Student: The target is a helix-turn-helix protein from Cnuella takakiae.

Target sequence: MNPNAEKIHFKDEASLKSIGQKIRAARKQNGLTIAALAFKCGVDDSQIGRMERGETNFTILSLLQVAHHLSTDPKELLP

Starting antibody Fv: VH: EVQLQESGPSLVKPSQTLSLTCSVTGDSITSGQWSWIRKFPGNKLEYMGYINFSGKTLYHPSLKSRISITRDTSKNQHYLQLSSVTTEDTATYYCANLLKNYWGEGTLVTVSA VL: DIVLTQSPATLSVTPGDSVSLSCRASQSVEIVLHWYQQKSHESPRLLIKYASTLVSGIPSRFSGSGSGTDFTLSINSVETEDFGMYFCQQIQSDLDTFGGGTKLEIK

In silico complex, binder last:
Amino acid sequence: MNPNAEKIHFKDEASLKSIGQKIRAARKQNGLTIAALAFKCGVDDSQIGRMERGETNFTILSLLQVAHHLSTDPKELLP
Amino acid sequence: EVQLQESGPSLVKPSQTLSLTCSVTGDSITSGQWSWIRKFPGNKLEYMGYINFSGKTLYHPSLKSRISITRDTSKNQHYLQLSSVTTEDTATYYCANLLKNYWGEGTLVTVSA
Amino acid sequence: DIVLTQSPATLSVTPGDSVSLSCRASQSVEIVLHWYQQKSHESPRLLIKYASTLVSGIPSRFSGSGSGTDFTLSINSVETEDFGMYFCQQIQSDLDTFGGGTKLEIK
């Protein structure tokens, strides 16, 4: 079996960057700093920063938590 | 249900100050970013600026010397003032929260002698 | 600041035609580009978020594509209710900006 078939598109760096760009845009439109969003989510600032830059493969629950505090439909954050 | 409603004079004389109120019900203006946008007779949109949850403002550079956006959190209202208006400021003015896709109905302000 | 240039300024079509509207940014806005429709006497209606995400309730004949500096709104088989103004908006910079708009009108 080919373990690379079809999986790359859901887990590649391009998808994480797209999600991150949407998170940053929604955060800025909420008028929140990275620190303020991190505080609302109960995580450190660097975690939010890495998510926004597409530098971490965060959990689905992390995404849902961020979307909640940004008053944004999490489906819109997905590619 | 969230509603945004613009109010103020529909006619303003040149050189005067245009003053509009955005009344928000169903959500608090102490959360997020609240904007003014205007549509000119030629159907062009201009983002004028915002006031955010902390009271910080940011204005379009072309308006920076004439625009003021303020708020009264106890009334859940934010305000637009545009000084020294000319006929070129005739437009439909909208208040909005763009992230949440909240738009007011818009109010036409005509600047005429 | 980021300038959005929309073309064409006016697009005359017959219902049933498929069309593409262009928005070009003066510098990269990544995917943080939205599309709006505005009909006479109405507030702007959000169609597409983040270059390509169709907003709930918007007909599937609308689609968006692009990233960076070049973006396209496509309407497959234009309907009579689709005539009006179309604007792109960027959210990448601290100050949002709108494009100059494209008027979609009946031929």

Tutor: All structures and changes in binding here are predicted, not measured.

Student: Numbering each chain sequentially, what does light-chain I91L do?

Tutor: It ranks about the same. Leucine, like isoleucine, lies against target Gln29, so this CDR-L3 position seems to accept either isomer here. The starting sequence remains the working design.

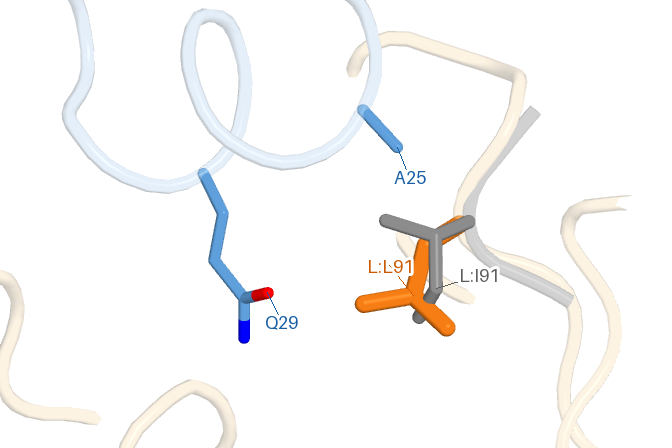
Light-chain I91L near target Ala25 and Gln29, with the old side chain gray, the new one orange and target residues blue. In every panel, a dashed line is a polar contact in that particular model; the discussion ignores those that don't recur across predictions.

Student: And light-chain E30S, in CDR-L1?

Tutor: The predicted effect is strongly negative. Glu30 rests against target Gln21, and with serine no reliable complex emerges. The glutamate's reach or its charge may matter, but this change removes both.

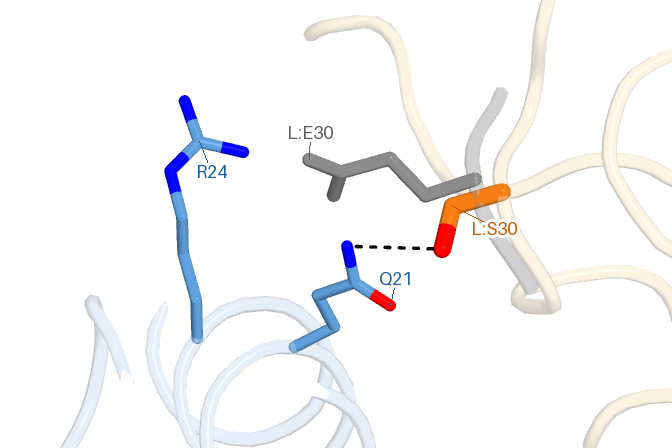
Light-chain E30S beside target Gln21 and Arg24.

Student: What about light-chain Y50F, in CDR-L2?

Tutor: It ranks far worse. Tyr50 lies against target Lys22, while the phenylalanine variant cannot be placed with confidence. Only the hydroxyl is removed, so it appears important, though the contacts don't show why.

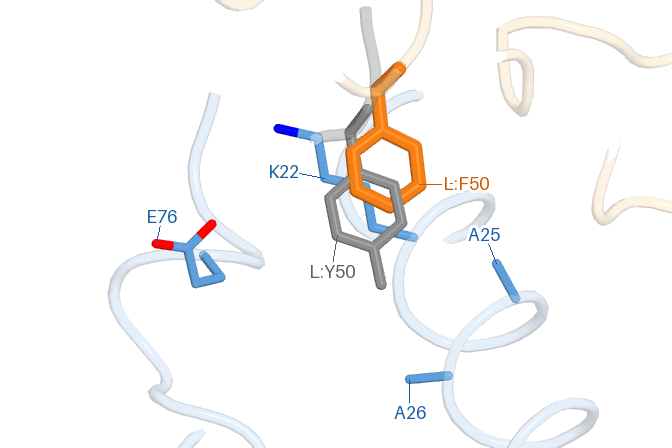
Light-chain Y50F with target Lys22, Ala25, Ala26 and Glu76.

Student: How does light-chain I91Y fare?

Tutor: Much worse, with no dependable binding arrangement. Isoleucine and leucine both fit beside target Gln29, so the aromatic ring is probably too bulky.

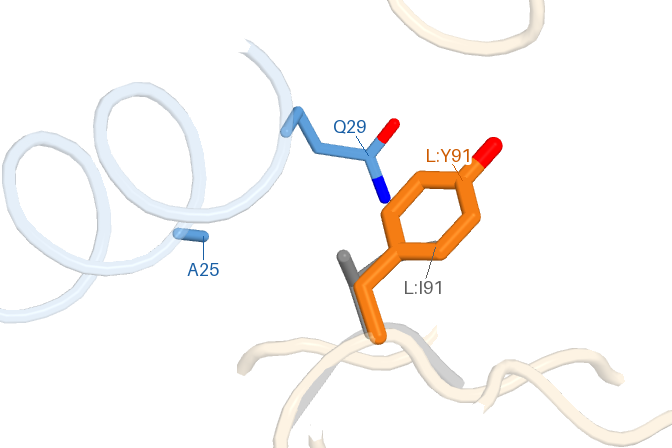
Light-chain I91Y near target Ala25 and Gln29.

Student: What happens with heavy-chain Q33A, in CDR-H1?

Tutor: It ranks far better and becomes the working design. Glutamine touched target Gln29, whereas alanine meets Asn30. Heavy-chain Tyr50 now reaches target Gly31, and heavy-chain Asn52 hydrogen-bonds to the backbone of Asn30 and Gly31. The smaller side chain may let CDR-H2 settle against the end of the target's helix, outweighing the packing that light-chain Lys49 and Thr53 lose on target Glu76.

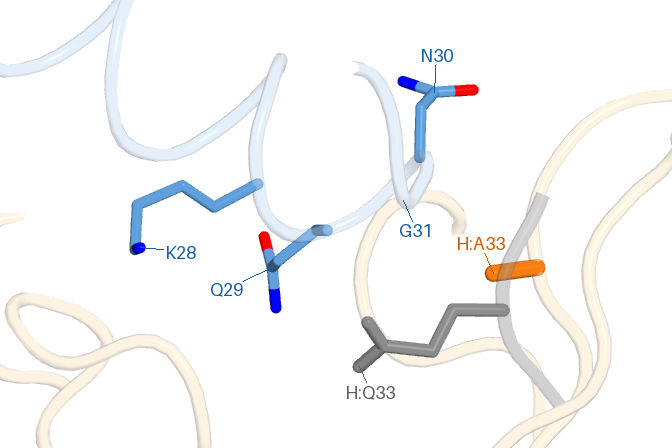
Heavy-chain Q33A with target Lys28, Gln29, Asn30 and Gly31.

Student: And heavy-chain N52E?

Tutor: The effect on predicted binding is sharply negative. Asn52 bonds to the backbone of target Asn30 and Gly31, and glutamate leaves no trustworthy complex. An amide can donate hydrogen bonds to backbone carbonyls and a carboxylate cannot, which may be the reason.

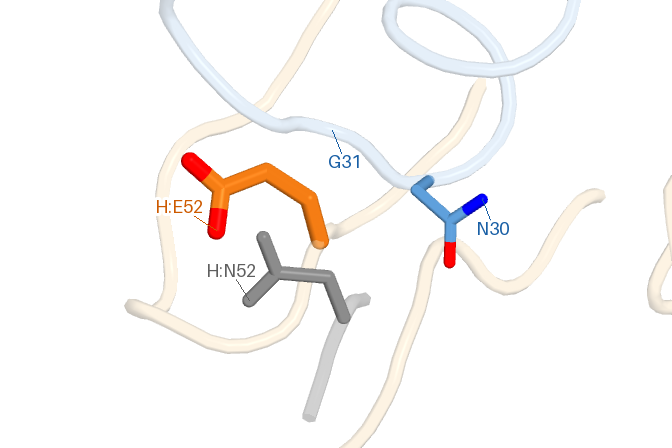
Heavy-chain N52E beside target Asn30 and Gly31.

Student: What does heavy-chain Y50T do?

Tutor: That ranks worse. Tyrosine covers target Gly31, but threonine only grazes Gln29. Light-chain Ser93 and Asp94 pick up contacts with target Lys28, apparently too little to replace a flat ring against the exposed glycine.

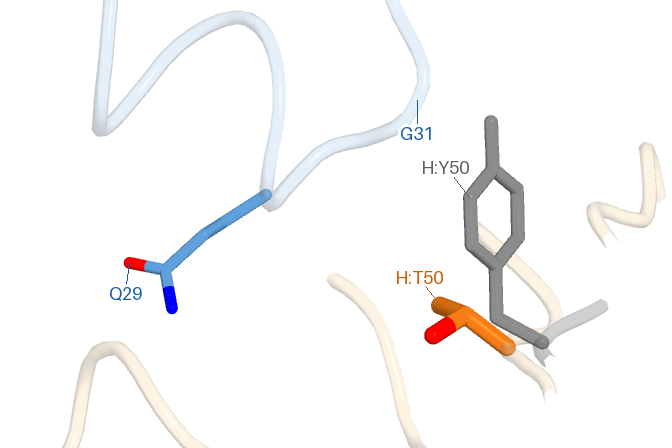
Heavy-chain Y50T near target Gln29 and Gly31.

Student: How about light-chain I31V, in CDR-L1?

Tutor: Its predicted effect is negative. Isoleucine spans target Ser18, Gln21 and Lys22. Valine keeps the backbone hydrogen bond to Gln21 but packs only against Lys22, and heavy-chain Asn52 loses its bond to target Asn30. Despite some new packing elsewhere, valine seems too short.

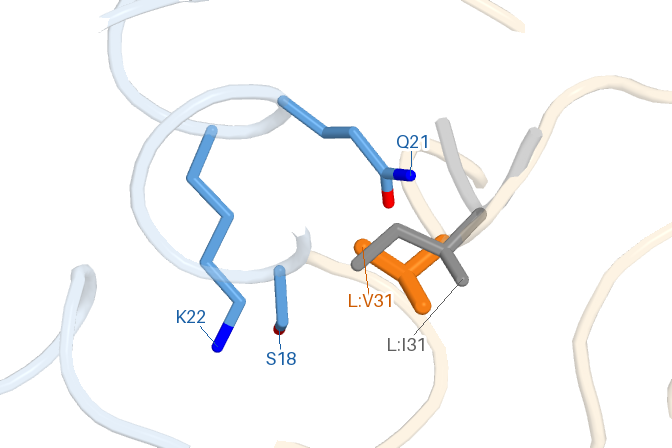
Light-chain I31V with target Ser18, Gln21 and Lys22.

Student: What does light-chain I91L do now that heavy-chain Ala33 is present?

Tutor: This time it ranks worse. Ile91 now touches both target Ala25 and Gln29, and leucine keeps only Gln29. Hydrogen bonds from heavy-chain Asn52 to target Asn30 and from the light-chain Gln92 backbone to target Arg24 also go. A swap that was neutral can become costly, perhaps because the fit has tightened.

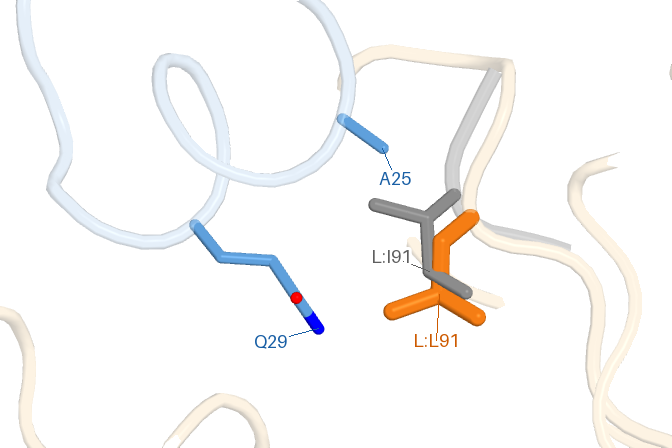
Light-chain I91L, in the design with heavy-chain Ala33, near target Ala25 and Gln29.

Student: And its neighbor, light-chain Q92R?

Tutor: The predicted effect is positive, and the working design takes it on. Arginine keeps the backbone hydrogen bond to target Arg24, though it brings two positive charges close together. Heavy-chain Leu99 gains contact with target Asn30 and light-chain Lys49 with Glu76, while heavy-chain Asn52 loses its bond to Asn30. These contacts don't clearly explain the gain.

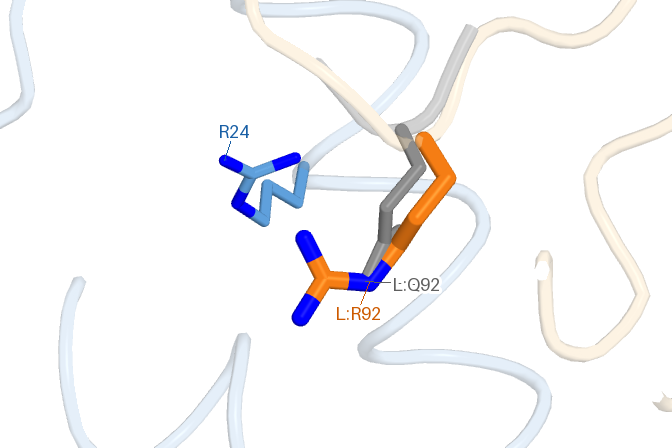
Light-chain Q92R beside target Arg24.

Student: What comes of light-chain I31K?

Tutor: It ranks far worse. Isoleucine sits across target Ser18, Gln21 and Lys22, but the lysine variant has no convincing placement. Trading a branched hydrophobic group for a positive charge next to Lys22 is a plausible cause.

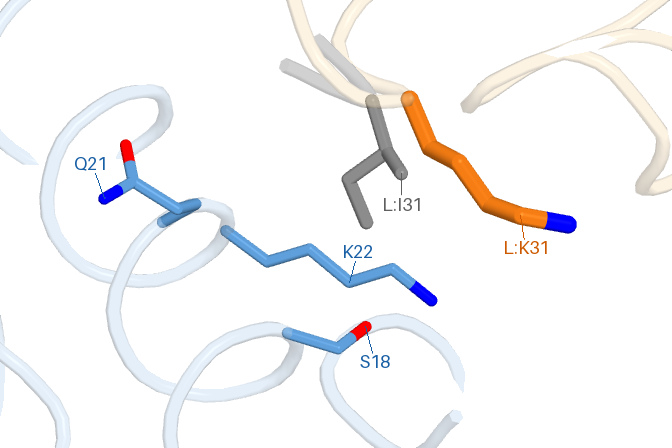
Light-chain I31K with target Ser18, Gln21 and Lys22.

Student: And light-chain Y50Q?

Tutor: The ranking drops steeply. Where tyrosine leans on target Lys22, glutamine gives no credible complex. Since phenylalanine also fares badly, neither a ring alone nor a polar tip alone seems sufficient.

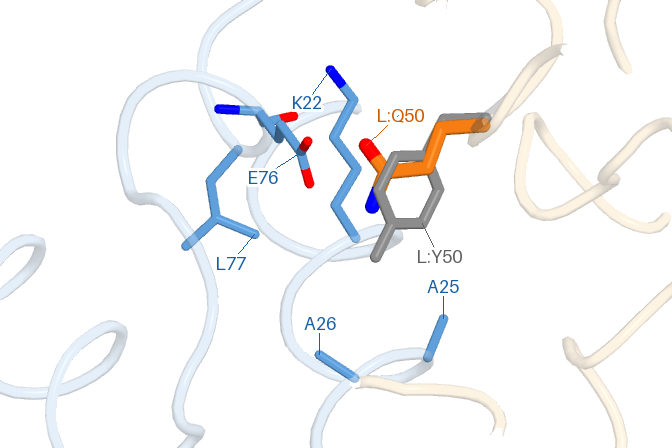
Light-chain Y50Q, laid onto the earlier design's pose, with target Lys22, Ala25, Ala26, Glu76 and Leu77.

Student: What about heavy-chain F53Y, in CDR-H2?

Tutor: This ranks better and joins the working design. Both rings rest on target Leu32, and no new contact accounts for the improvement. The hydroxyl may simply suit a ring edge exposed to water.

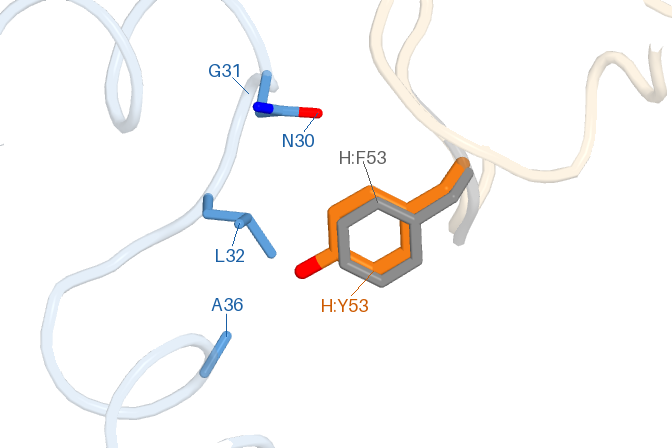
Heavy-chain F53Y near target Asn30, Gly31, Leu32 and Ala36.

Student: How does light-chain Q89R, in CDR-L3, compare?

Tutor: The ranking is essentially unchanged, so the working design keeps glutamine. Gln89 only brushes target Gln29, while arginine hydrogen-bonds to it, and the light-chain Ile31 backbone bonds to target Gln21. However, light-chain Asp96 loses its own bond to Gln29, so this may be just an exchange of partners.

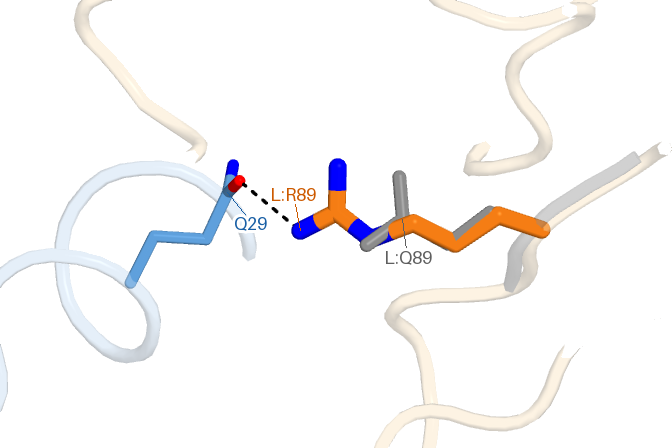
Light-chain Q89R beside target Gln29.

Student: And heavy-chain L99N, in CDR-H3?

Tutor: The predicted effect is positive, so it is carried forward. Leucine touched target Ala26, Gln29 and Asn30. Asparagine gives up Ala26 but keeps the other two, adding hydrogen bonds to Asn30 and the backbone of target Leu70. Light-chain Thr53 also regains contact with target Glu76. A small amide probably suits these polar neighbors better than a hydrocarbon does.

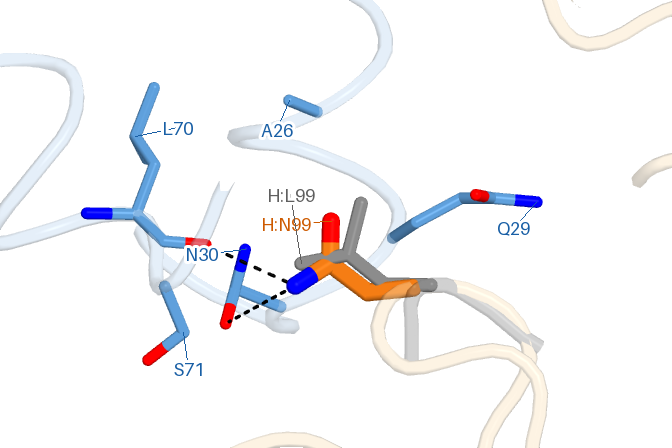
Heavy-chain L99N with target Ala26, Gln29, Asn30, Leu70 and Ser71.

Student: What does light-chain I31Y do?

Tutor: It ranks worse. Tyrosine keeps isoleucine's contact with target Ser18 but loses Gln21 and Lys22, although light-chain Tyr50 gains a contact with target Glu76. Alongside valine and lysine, this suggests the site favors isoleucine's particular size and shape.

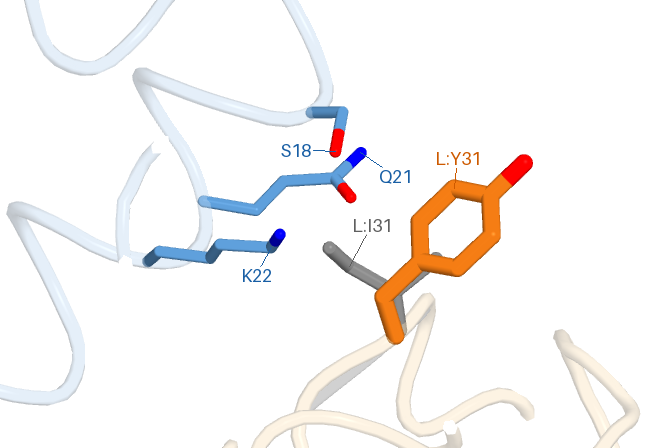
Light-chain I31Y with target Ser18, Gln21 and Lys22.

Student: Which design is best overall?

Tutor: The one combining heavy-chain Q33A, F53Y and L99N with light-chain Q92R. It ranks far better than the start, and its interface is predicted with confidence.

Final sequence: VH: EVQLQESGPSLVKPSQTLSLTCSVTGDSITSGAWSWIRKFPGNKLEYMGYINYSGKTLYHPSLKSRISITRDTSKNQHYLQLSSVTTEDTATYYCANLNKNYWGEGTLVTVSA VL: DIVLTQSPATLSVTPGDSVSLSCRASQSVEIVLHWYQQKSHESPRLLIKYASTLVSGIPSRFSGSGSGTDFTLSINSVETEDFGMYFCQQIRSDLDTFGGGTKLEIK

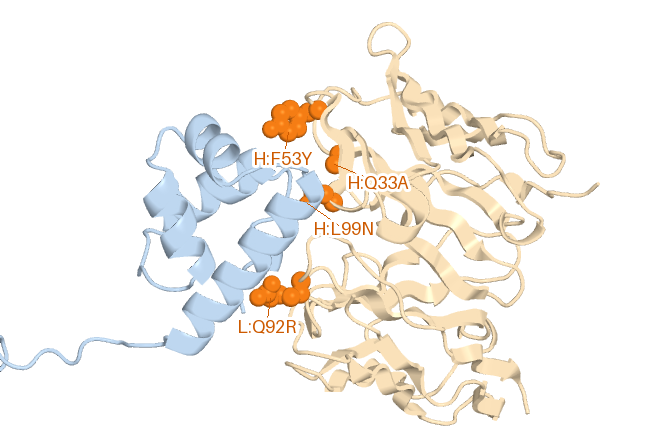
The whole final complex, with the target pale blue, the binder pale orange and side chains that differ from the start as orange spheres.

Student: So what does this target want from a binder?

Tutor: The predictions favor close coverage of the helix face from Ser18 to Asn30 and the loop after it. On the light chain, that means Glu30 against target Gln21, Ile31 across Ser18, Gln21 and Lys22, Tyr50 on Lys22, and Ile91 against Ala25 and Gln29. Arg92 is favored for unclear reasons. Light-chain Lys49 and Asp94 form salt bridges with target Glu76 and Lys28, and Asp96 bonds to Gln29, though no variant changes those three.

On the heavy chain, the predictions favor a small residue at 33, which gives the largest gain, and tyrosines at 50 and 53 over target Gly31 and Leu32. They also favor asparagines at 52 and 99, bonding to the target's backbone at Gly31 and Leu70.

They disfavor shortening light-chain Glu30 or heavy-chain Tyr50, replacing light-chain Tyr50 or either isoleucine, and placing a positive charge at light-chain 31 or a negative one at heavy-chain 52.